The binder, an antibody Fv, covered a patch of helices and adjoining loop on the KH-like domain of the GTPase Der from Haemophilus influenzae. The helices presented tyrosines among charged and polar side chains, while the loop included a pair of glycines.

Target sequence: QKMTTSLLTRILQMATDEHQPPMIGGRRIKLKYAHPGGYNPPIIVVHGNQMDKLPDSYKRYLSNYYRKSLKIIGSPIRLLFQEGS

Starting Fv: VH: EVQLLESGGGLVQPGGSLRLSCAASGFTISSYLMSWVRQAPGKGLEWVSSITRPVPLTYYADSVKGRFTISRDNSKNTLYLQMNSLRAEDTAVYYCARAGKPRSTSHRPLAVWGQGTTVTVSS VL: QAVLTQPASLSASPGASASLTCTLRSGLSVRDYTIYWYQQKPGSPPQYLLRYESDSNKQQGSGVPSRFSGSKDASANAGILLISGLQSEDEADYYCMISEVQVTVFGGGTKLTVL

Predicted complex (target, then binder):
Amino acid sequence: QKMTTSLLTRILQMATDEHQPPMIGGRRIKLKYAHPGGYNPPIIVVHGNQMDKLPDSYKRYLSNYYRKSLKIIGSPIRLLFQEGS
Amino acid sequence: EVQLLESGGGLVQPGGSLRLSCAASGFTISSYLMSWVRQAPGKGLEWVSSITRPVPLTYYADSVKGRFTISRDNSKNTLYLQMNSLRAEDTAVYYCARAGKPRSTSHRPLAVWGQGTTVTVSS
Amino acid sequence: QAVLTQPASLSASPGASASLTCTLRSGLSVRDYTIYWYQQKPGSPPQYLLRYESDSNKQQGSGVPSRFSGSKDASANAGILLISGLQSEDEADYYCMISEVQVTVFGGGTKLTVL
């Protein structure tokens, strides 16, 4: 299935609605949008605030959510997290 | 009226298997995150497993991982917990619980509970 | 170490207030969590009471009297359930809960006795 910014951002919104990101220092980590970063393997770039503080457990949750949503079977995906817009 | 009704509990020997069912009425089960929570006799609450929506990811407590499987059958509006390789410490009342809807809040209290079904694992 | 610690029991008089604590283990900050509270009477399933994240982000459960309220004590690293105007029907077990993406954790529970 072809990855577009609108599709990946919609999936991100669904994932964060299901389990919101944690708070650090009383401020919630915010995930803003996602876009394709490459193929073979699929690379998804997620933009937001406090990306350096996002726990590995939440990164794994997002990876699993994207794998299931995009029906990627038997191959890895790679998520990259970038600060800001 | 929103209701959850658990069934399938009973007496089983260690190493045995049971499948618990949770019949939902008054709402569509696939629209909610659903959980199993257990309570051993005289003890506190212990979360066991959850299944998310609409993308059905499954999560398990470390104590049951690899032995228990959560699933749902949307056509029967029923949640299941398949319990294999049962141990004495799995003896508990097992509750089915419904979390709140996504999109209206990220906060998910377990707001609807069933009456529970009792599992006893004993020689 | 337990993730959430609650005292095993607490006693208070009718008409008084009870303050039930839910302390997060070191390494976790109560500032960073929504604290959920549940009541359980003997022979019954738990019932959701309320959640508290901040004064601007809290929720009373359906049908839960306003004399139940939540707060946080940052110096104690604890969530607080306050029950004012105690009634005999408030005698119950009380559990706190936090939820993270892959795991949900309950405290051990506090038995509240109204004497």

All structures and changes in binding described here were computed by a model that judged predicted interfaces; none was measured. Binder residues are marked HC (heavy chain) or LC (light chain), and numbering is sequential along each chain. The parent sequence means the best design at the time a mutant was made.

## Mutant 1: CDR-H2

HC P54L with HC L57M scored about level with the starting sequence, which remained the parent. Leucine at HC 54 lay against target M14, as proline had. Methionine at HC 57 kept target N64, Y65 and K68 but lost Y61. Elsewhere, contacts were gained with target E18 and K68 and lost with D17, so the changes may have cancelled out.

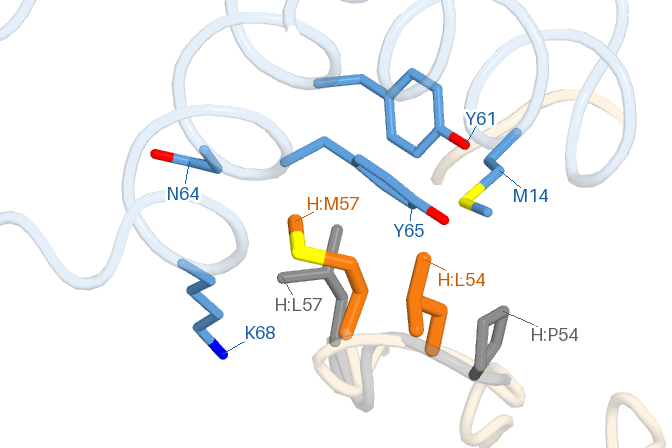
HC L57M and HC P54L, with old side chains in gray, new ones in orange, and target M14, Y61, N64, Y65 and K68 in blue. Throughout, dashed lines are the polar contacts of just the one model drawn; the text follows the consensus of the predictions, so the two can differ.

## Mutant 2: CDR-H1 and CDR-H3

The mutant carrying HC L33R and HC T105Y was predicted to bind more tightly than the parent sequence. HC L33 had only grazed target E18 and H19, whereas arginine formed a salt bridge with E18 and hydrogen bonds to its backbone and to H19. HC T105 had no consistent partner, but tyrosine reached target T16. Longer side chains plausibly bridged gaps, with arginine also complementing an acidic site, though neither mutation was tested alone. Both were carried forward.

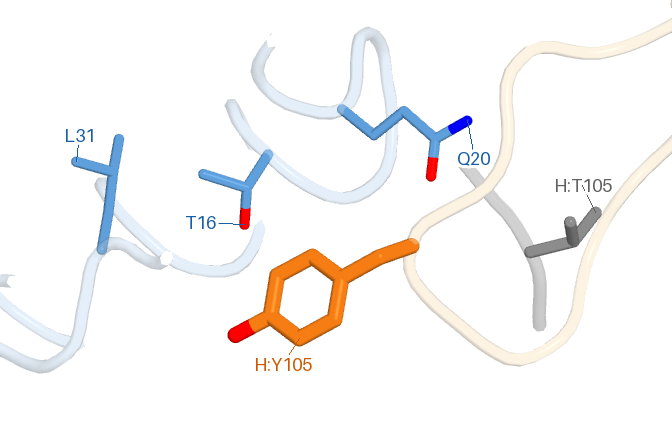
HC T105Y near target T16, Q20 and L31, with the old binder overlaid on the new pose.

## Mutant 3: CDR-H3 and CDR-L1

HC R108Y plus LC D32H scored far below the new parent sequence. HC R108 had paired with the charge of target E18 and hydrogen-bonded to the backbone of D17 and E18. LC D32 had rested on target M23 and I24 while bonding to the backbone of G25 and G26, a good setting for a small carboxylate. The mutant could not be placed reliably on the target, so either loss might have been responsible.

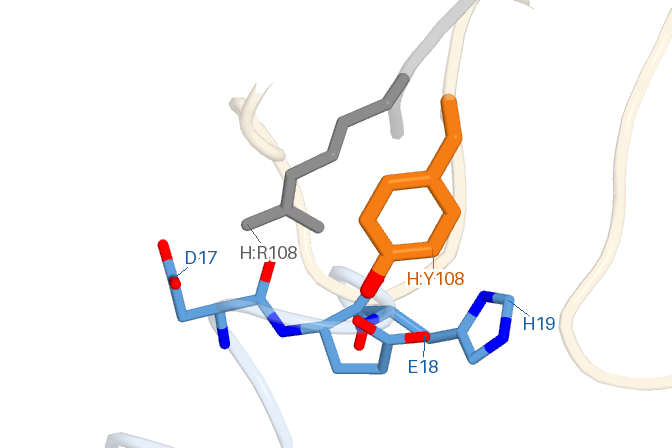
HC R108Y overlaid on the earlier pose, beside target D17, E18 and H19.

## Mutant 4: CDR-H3 and CDR-L1

With HC S106Q and LC R31H, the Fv was expected to be a much weaker binder. In the parent sequence, HC S106 hydrogen-bonded through its backbone to target Q20, and LC R31 lay along target G25 and G26, bonding to the G25 backbone. Histidine may have been too short, or glutamine too bulky, but no dependable structure emerged to settle this.

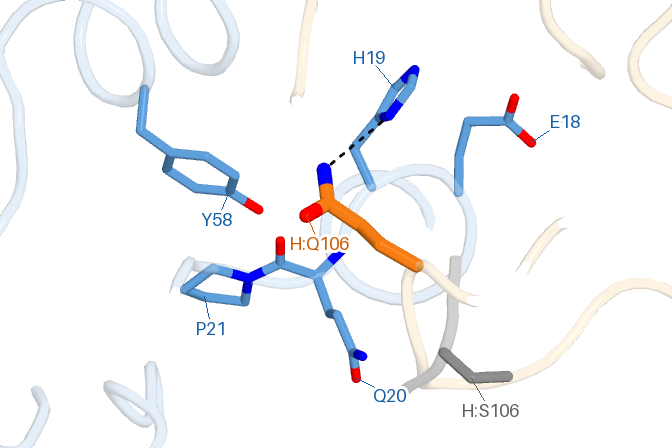
HC S106Q with target E18, H19, Q20, P21 and Y58.

## Mutant 5: CDR-H1 and CDR-L1

Combining HC R33Q with LC R31Y gave much weaker predicted binding, and the binding mode became uncertain. Glutamine lacked the charge that HC R33 had offered target E18. Tyrosine probably could not follow the target's glycine loop as the flexible LC R31 had.

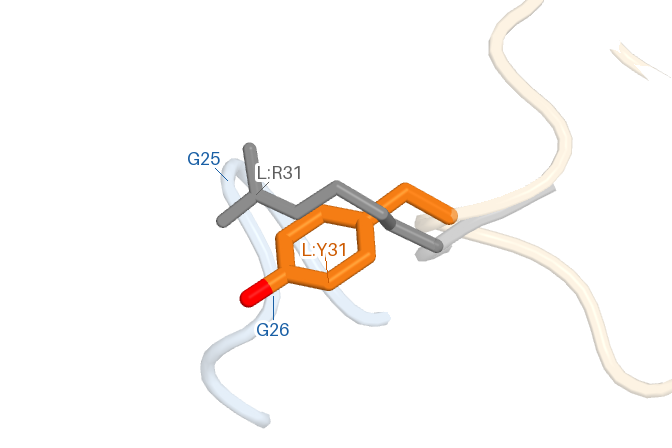
LC R31Y beside target G25 and G26.

## Mutant 6: CDR-H2

HC L57W alone scored far below the parent sequence. Leucine had nestled among target Y61, N64, Y65 and K68 on a helix face. The mutant had no trustworthy modelled complex, but since methionine was accommodated in mutant 1, the large, rigid indole likely did not fit.

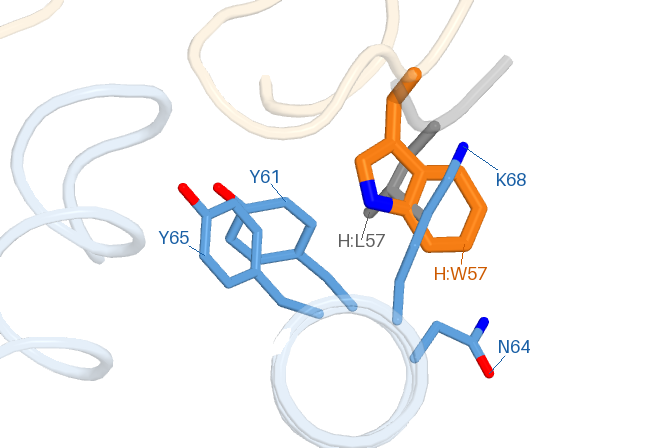
HC L57W among target Y61, N64, Y65 and K68.

## Mutant 7: CDR-H3 and CDR-L1

The HC H107Q and LC D32M mutant was predicted to bind far more weakly, and its position on the target was unresolved. HC H107 had only brushed target Q20. Suspicion therefore fell more on LC D32M, since a methionine side chain could not replace the hydrogen bonds to target G25 and G26, although the two effects were not separated.

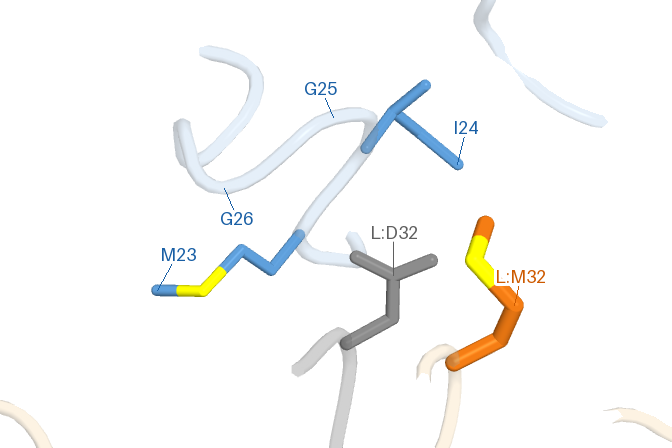
LC D32M next to target M23, I24, G25 and G26.

## Mutant 8: CDR-L2

The single mutation LC E53M was expected to make a much weaker binder. Glutamate had touched target M23 and formed a salt bridge with R28. No reliable arrangement was found with methionine, which could offer nonpolar contact but no charge, suggesting that the pairing with target R28 mattered.

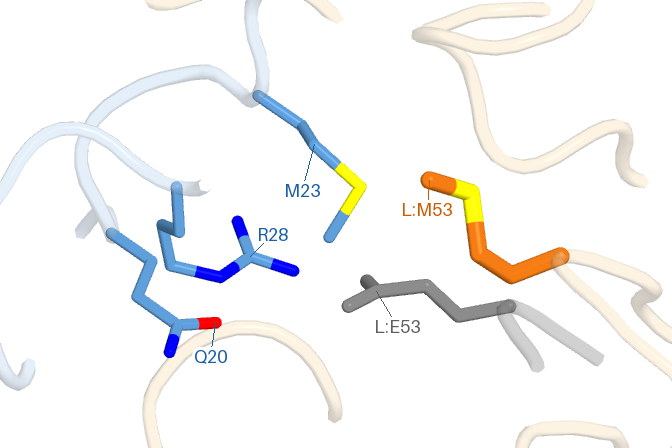
LC E53M with target Q20, M23 and R28.

## Mutant 9: CDR-H1 and CDR-H3

HC R33H together with HC H107D scored far below the parent sequence, with no clear docking geometry. Histidine, shorter and mostly neutral, was unlikely to reproduce the bonds from HC R33 to target E18 and H19. Aspartate replaced a marginal contact with target Q20, and its charge may also have suited this acidic region poorly.

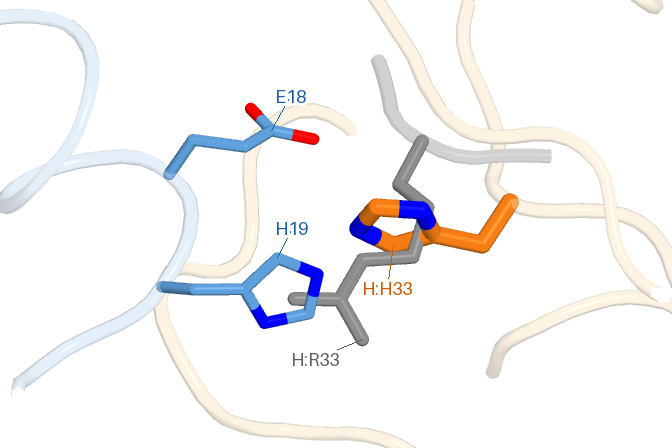
HC R33H beside target E18 and H19.

## Mutant 10: CDR-H2 and CDR-L1

Much weaker binding was predicted for HC V55I with LC D32T. HC V55 had leaned on target Y65 and K68, and the mutant's own contacts could not be established. Isoleucine was a conservative change, while threonine removed the carboxylate facing target G25 and G26. As in mutants 3 and 7, losing LC D32 was a plausible cause.

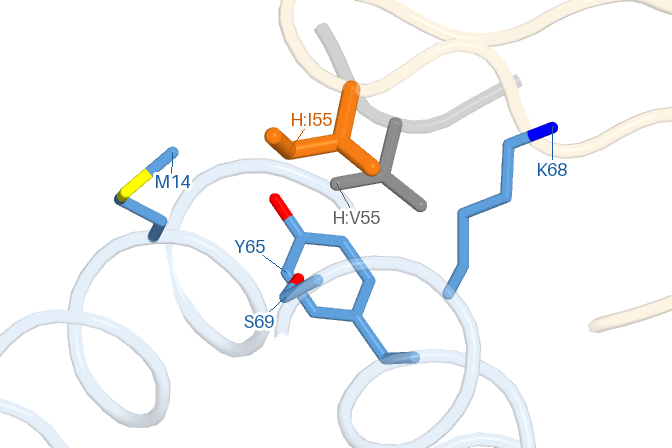
HC V55I near target M14, Y65, K68 and S69.

## Mutant 11: CDR-H3

HC R103Y and HC Y105F together scored below the parent sequence. The faint contact between HC R103 and target D17 disappeared. Phenylalanine at HC 105 left target T16 and only skimmed D17 and Q20. The tyrosine hydroxyl, the positive charge near target D17, or both may have been useful.

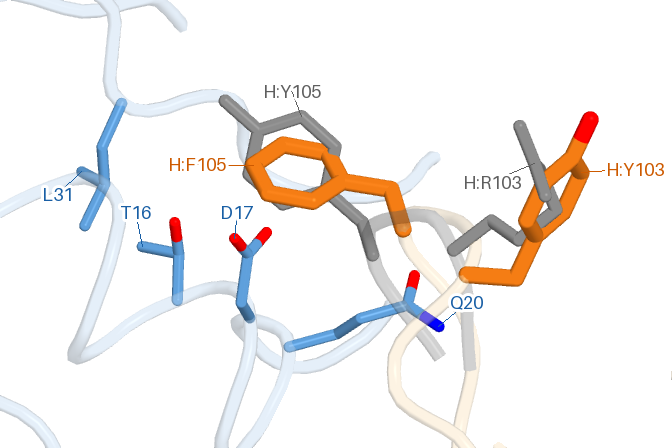
HC Y105F and HC R103Y with target T16, D17, Q20 and L31.

## Mutant 12: CDR-H2 and CDR-L1

The mutant with HC P54Y and LC T34Y was expected to be a far weaker binder. HC Y54 still met target M14, and LC Y34, like threonine before it, hardly engaged the target. Nearby, however, LC R31 lost its hydrogen bond to target G25, LC D32 its contact with I24, and LC E53 its salt bridge with R28. Added bulk may have displaced the LC from the target loop.

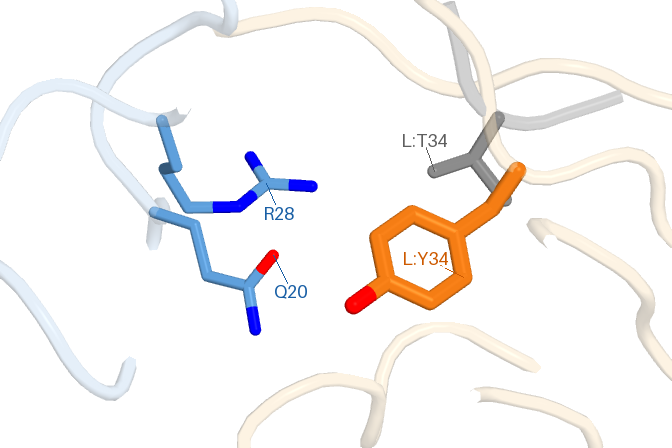
LC T34Y beside target Q20 and R28.

## Mutant 13: CDR-H2

HC T52R paired with HC R53H scored far below the parent sequence and yielded no credible complex. HC T52 had sat against target E18, and HC R53 had formed a salt bridge with it. Shifting the arginine by one position may have both crowded the site and broken that bridge.

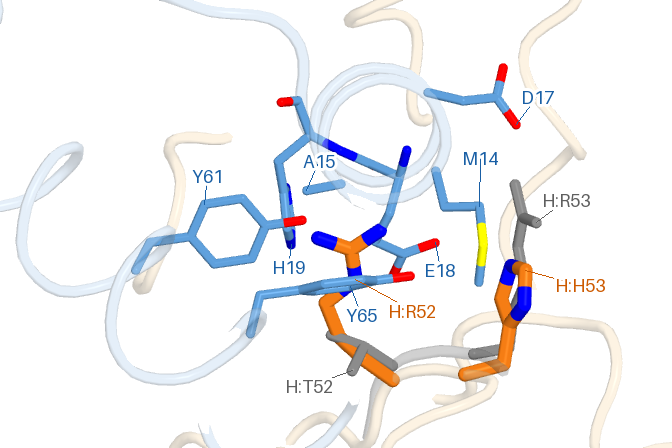
HC T52R and HC R53H overlaid on the earlier pose, with target residues including M14, D17, E18 and H19.

## Mutant 14: CDR-L3

LC V103G scored above the parent sequence and was carried forward. Neither valine nor glycine made a lasting contact with the target, so the contacts did not explain the gain. Glycine may have let the loop settle more comfortably.

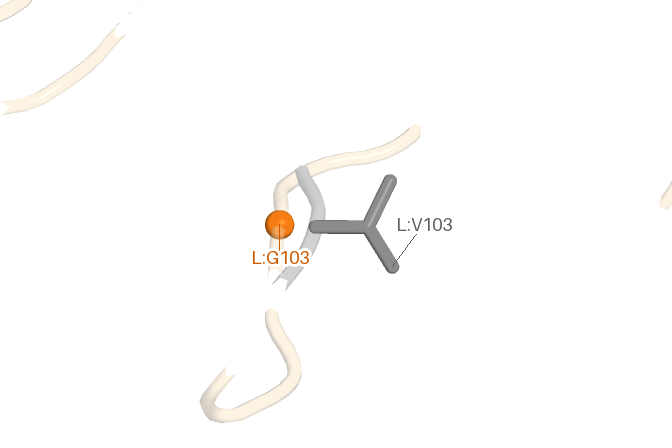
LC V103G, with no target residue close enough to be drawn.

## Mutant 15: CDR-H2 and CDR-L3

Adding HC V55I and LC Q102E gave a mutant predicted to bind more tightly, and both mutations were kept. Isoleucine retained target Y65 and K68 and extended to S69. Glutamate traded a hydrogen bond to target S57 for packing against it and a salt bridge with R60. Either could have helped, and the tolerance of HC V55I here pointed further to LC D32T as the problem in mutant 10.

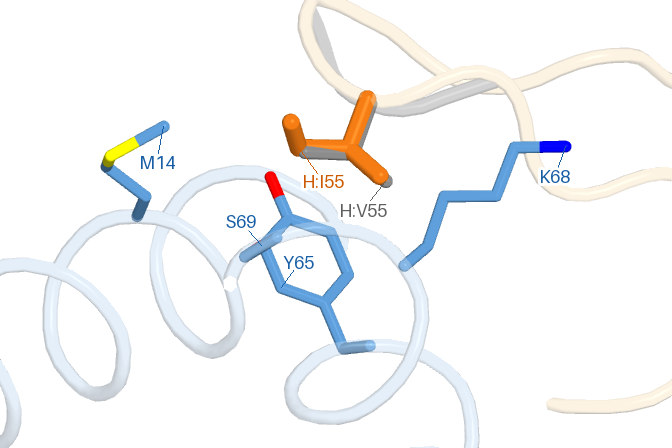
HC V55I with target M14, Y65, K68 and S69.

## The resulting design

Mutant 15 was the best design and scored far above the start. It carried HC L33R, HC V55I, HC T105Y, LC Q102E and LC V103G.

Final Fv: VH: EVQLLESGGGLVQPGGSLRLSCAASGFTISSYRMSWVRQAPGKGLEWVSSITRPIPLTYYADSVKGRFTISRDNSKNTLYLQMNSLRAEDTAVYYCARAGKPRSYSHRPLAVWGQGTTVTVSS VL: QAVLTQPASLSASPGASASLTCTLRSGLSVRDYTIYWYQQKPGSPPQYLLRYESDSNKQQGSGVPSRFSGSKDASANAGILLISGLQSEDEADYYCMISEVEGTVFGGGTKLTVL

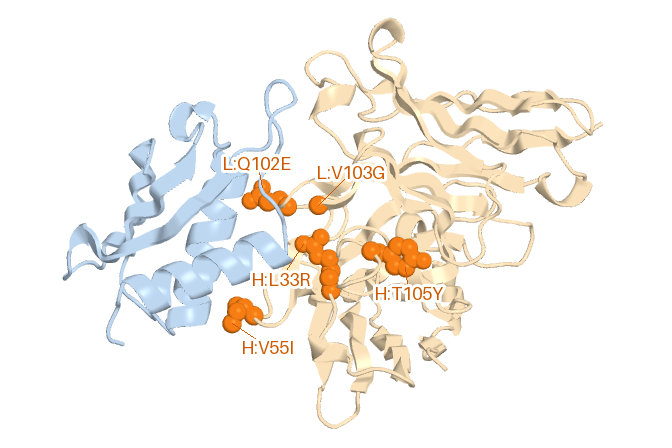
The final complex, with the target in pale blue, the binder in pale orange and side chains that differ from the start as orange spheres.

## What the target wanted

The predictions favored matched charges: arginines at HC 33 and HC 53 for target E18, and glutamates at LC 53 and LC 102 for target R28 and R60, respectively. At the target's glycine loop, they favored aspartate at LC 32 for backbone hydrogen bonds, with LC R31 alongside. Against the helices, they favored moderately sized nonpolar side chains, namely HC P54, HC I55, HC L57 and LC V101. Glycine was preferred to valine at LC 103, apparently indirectly.

The clearest changes to avoid were tryptophan at HC 57 and loss of the acid at LC 53. Paired mutations also argued, less directly, against replacing LC D32, LC R31, HC R33 or HC R108, and against adding bulk at HC 52, HC 54 or LC 34.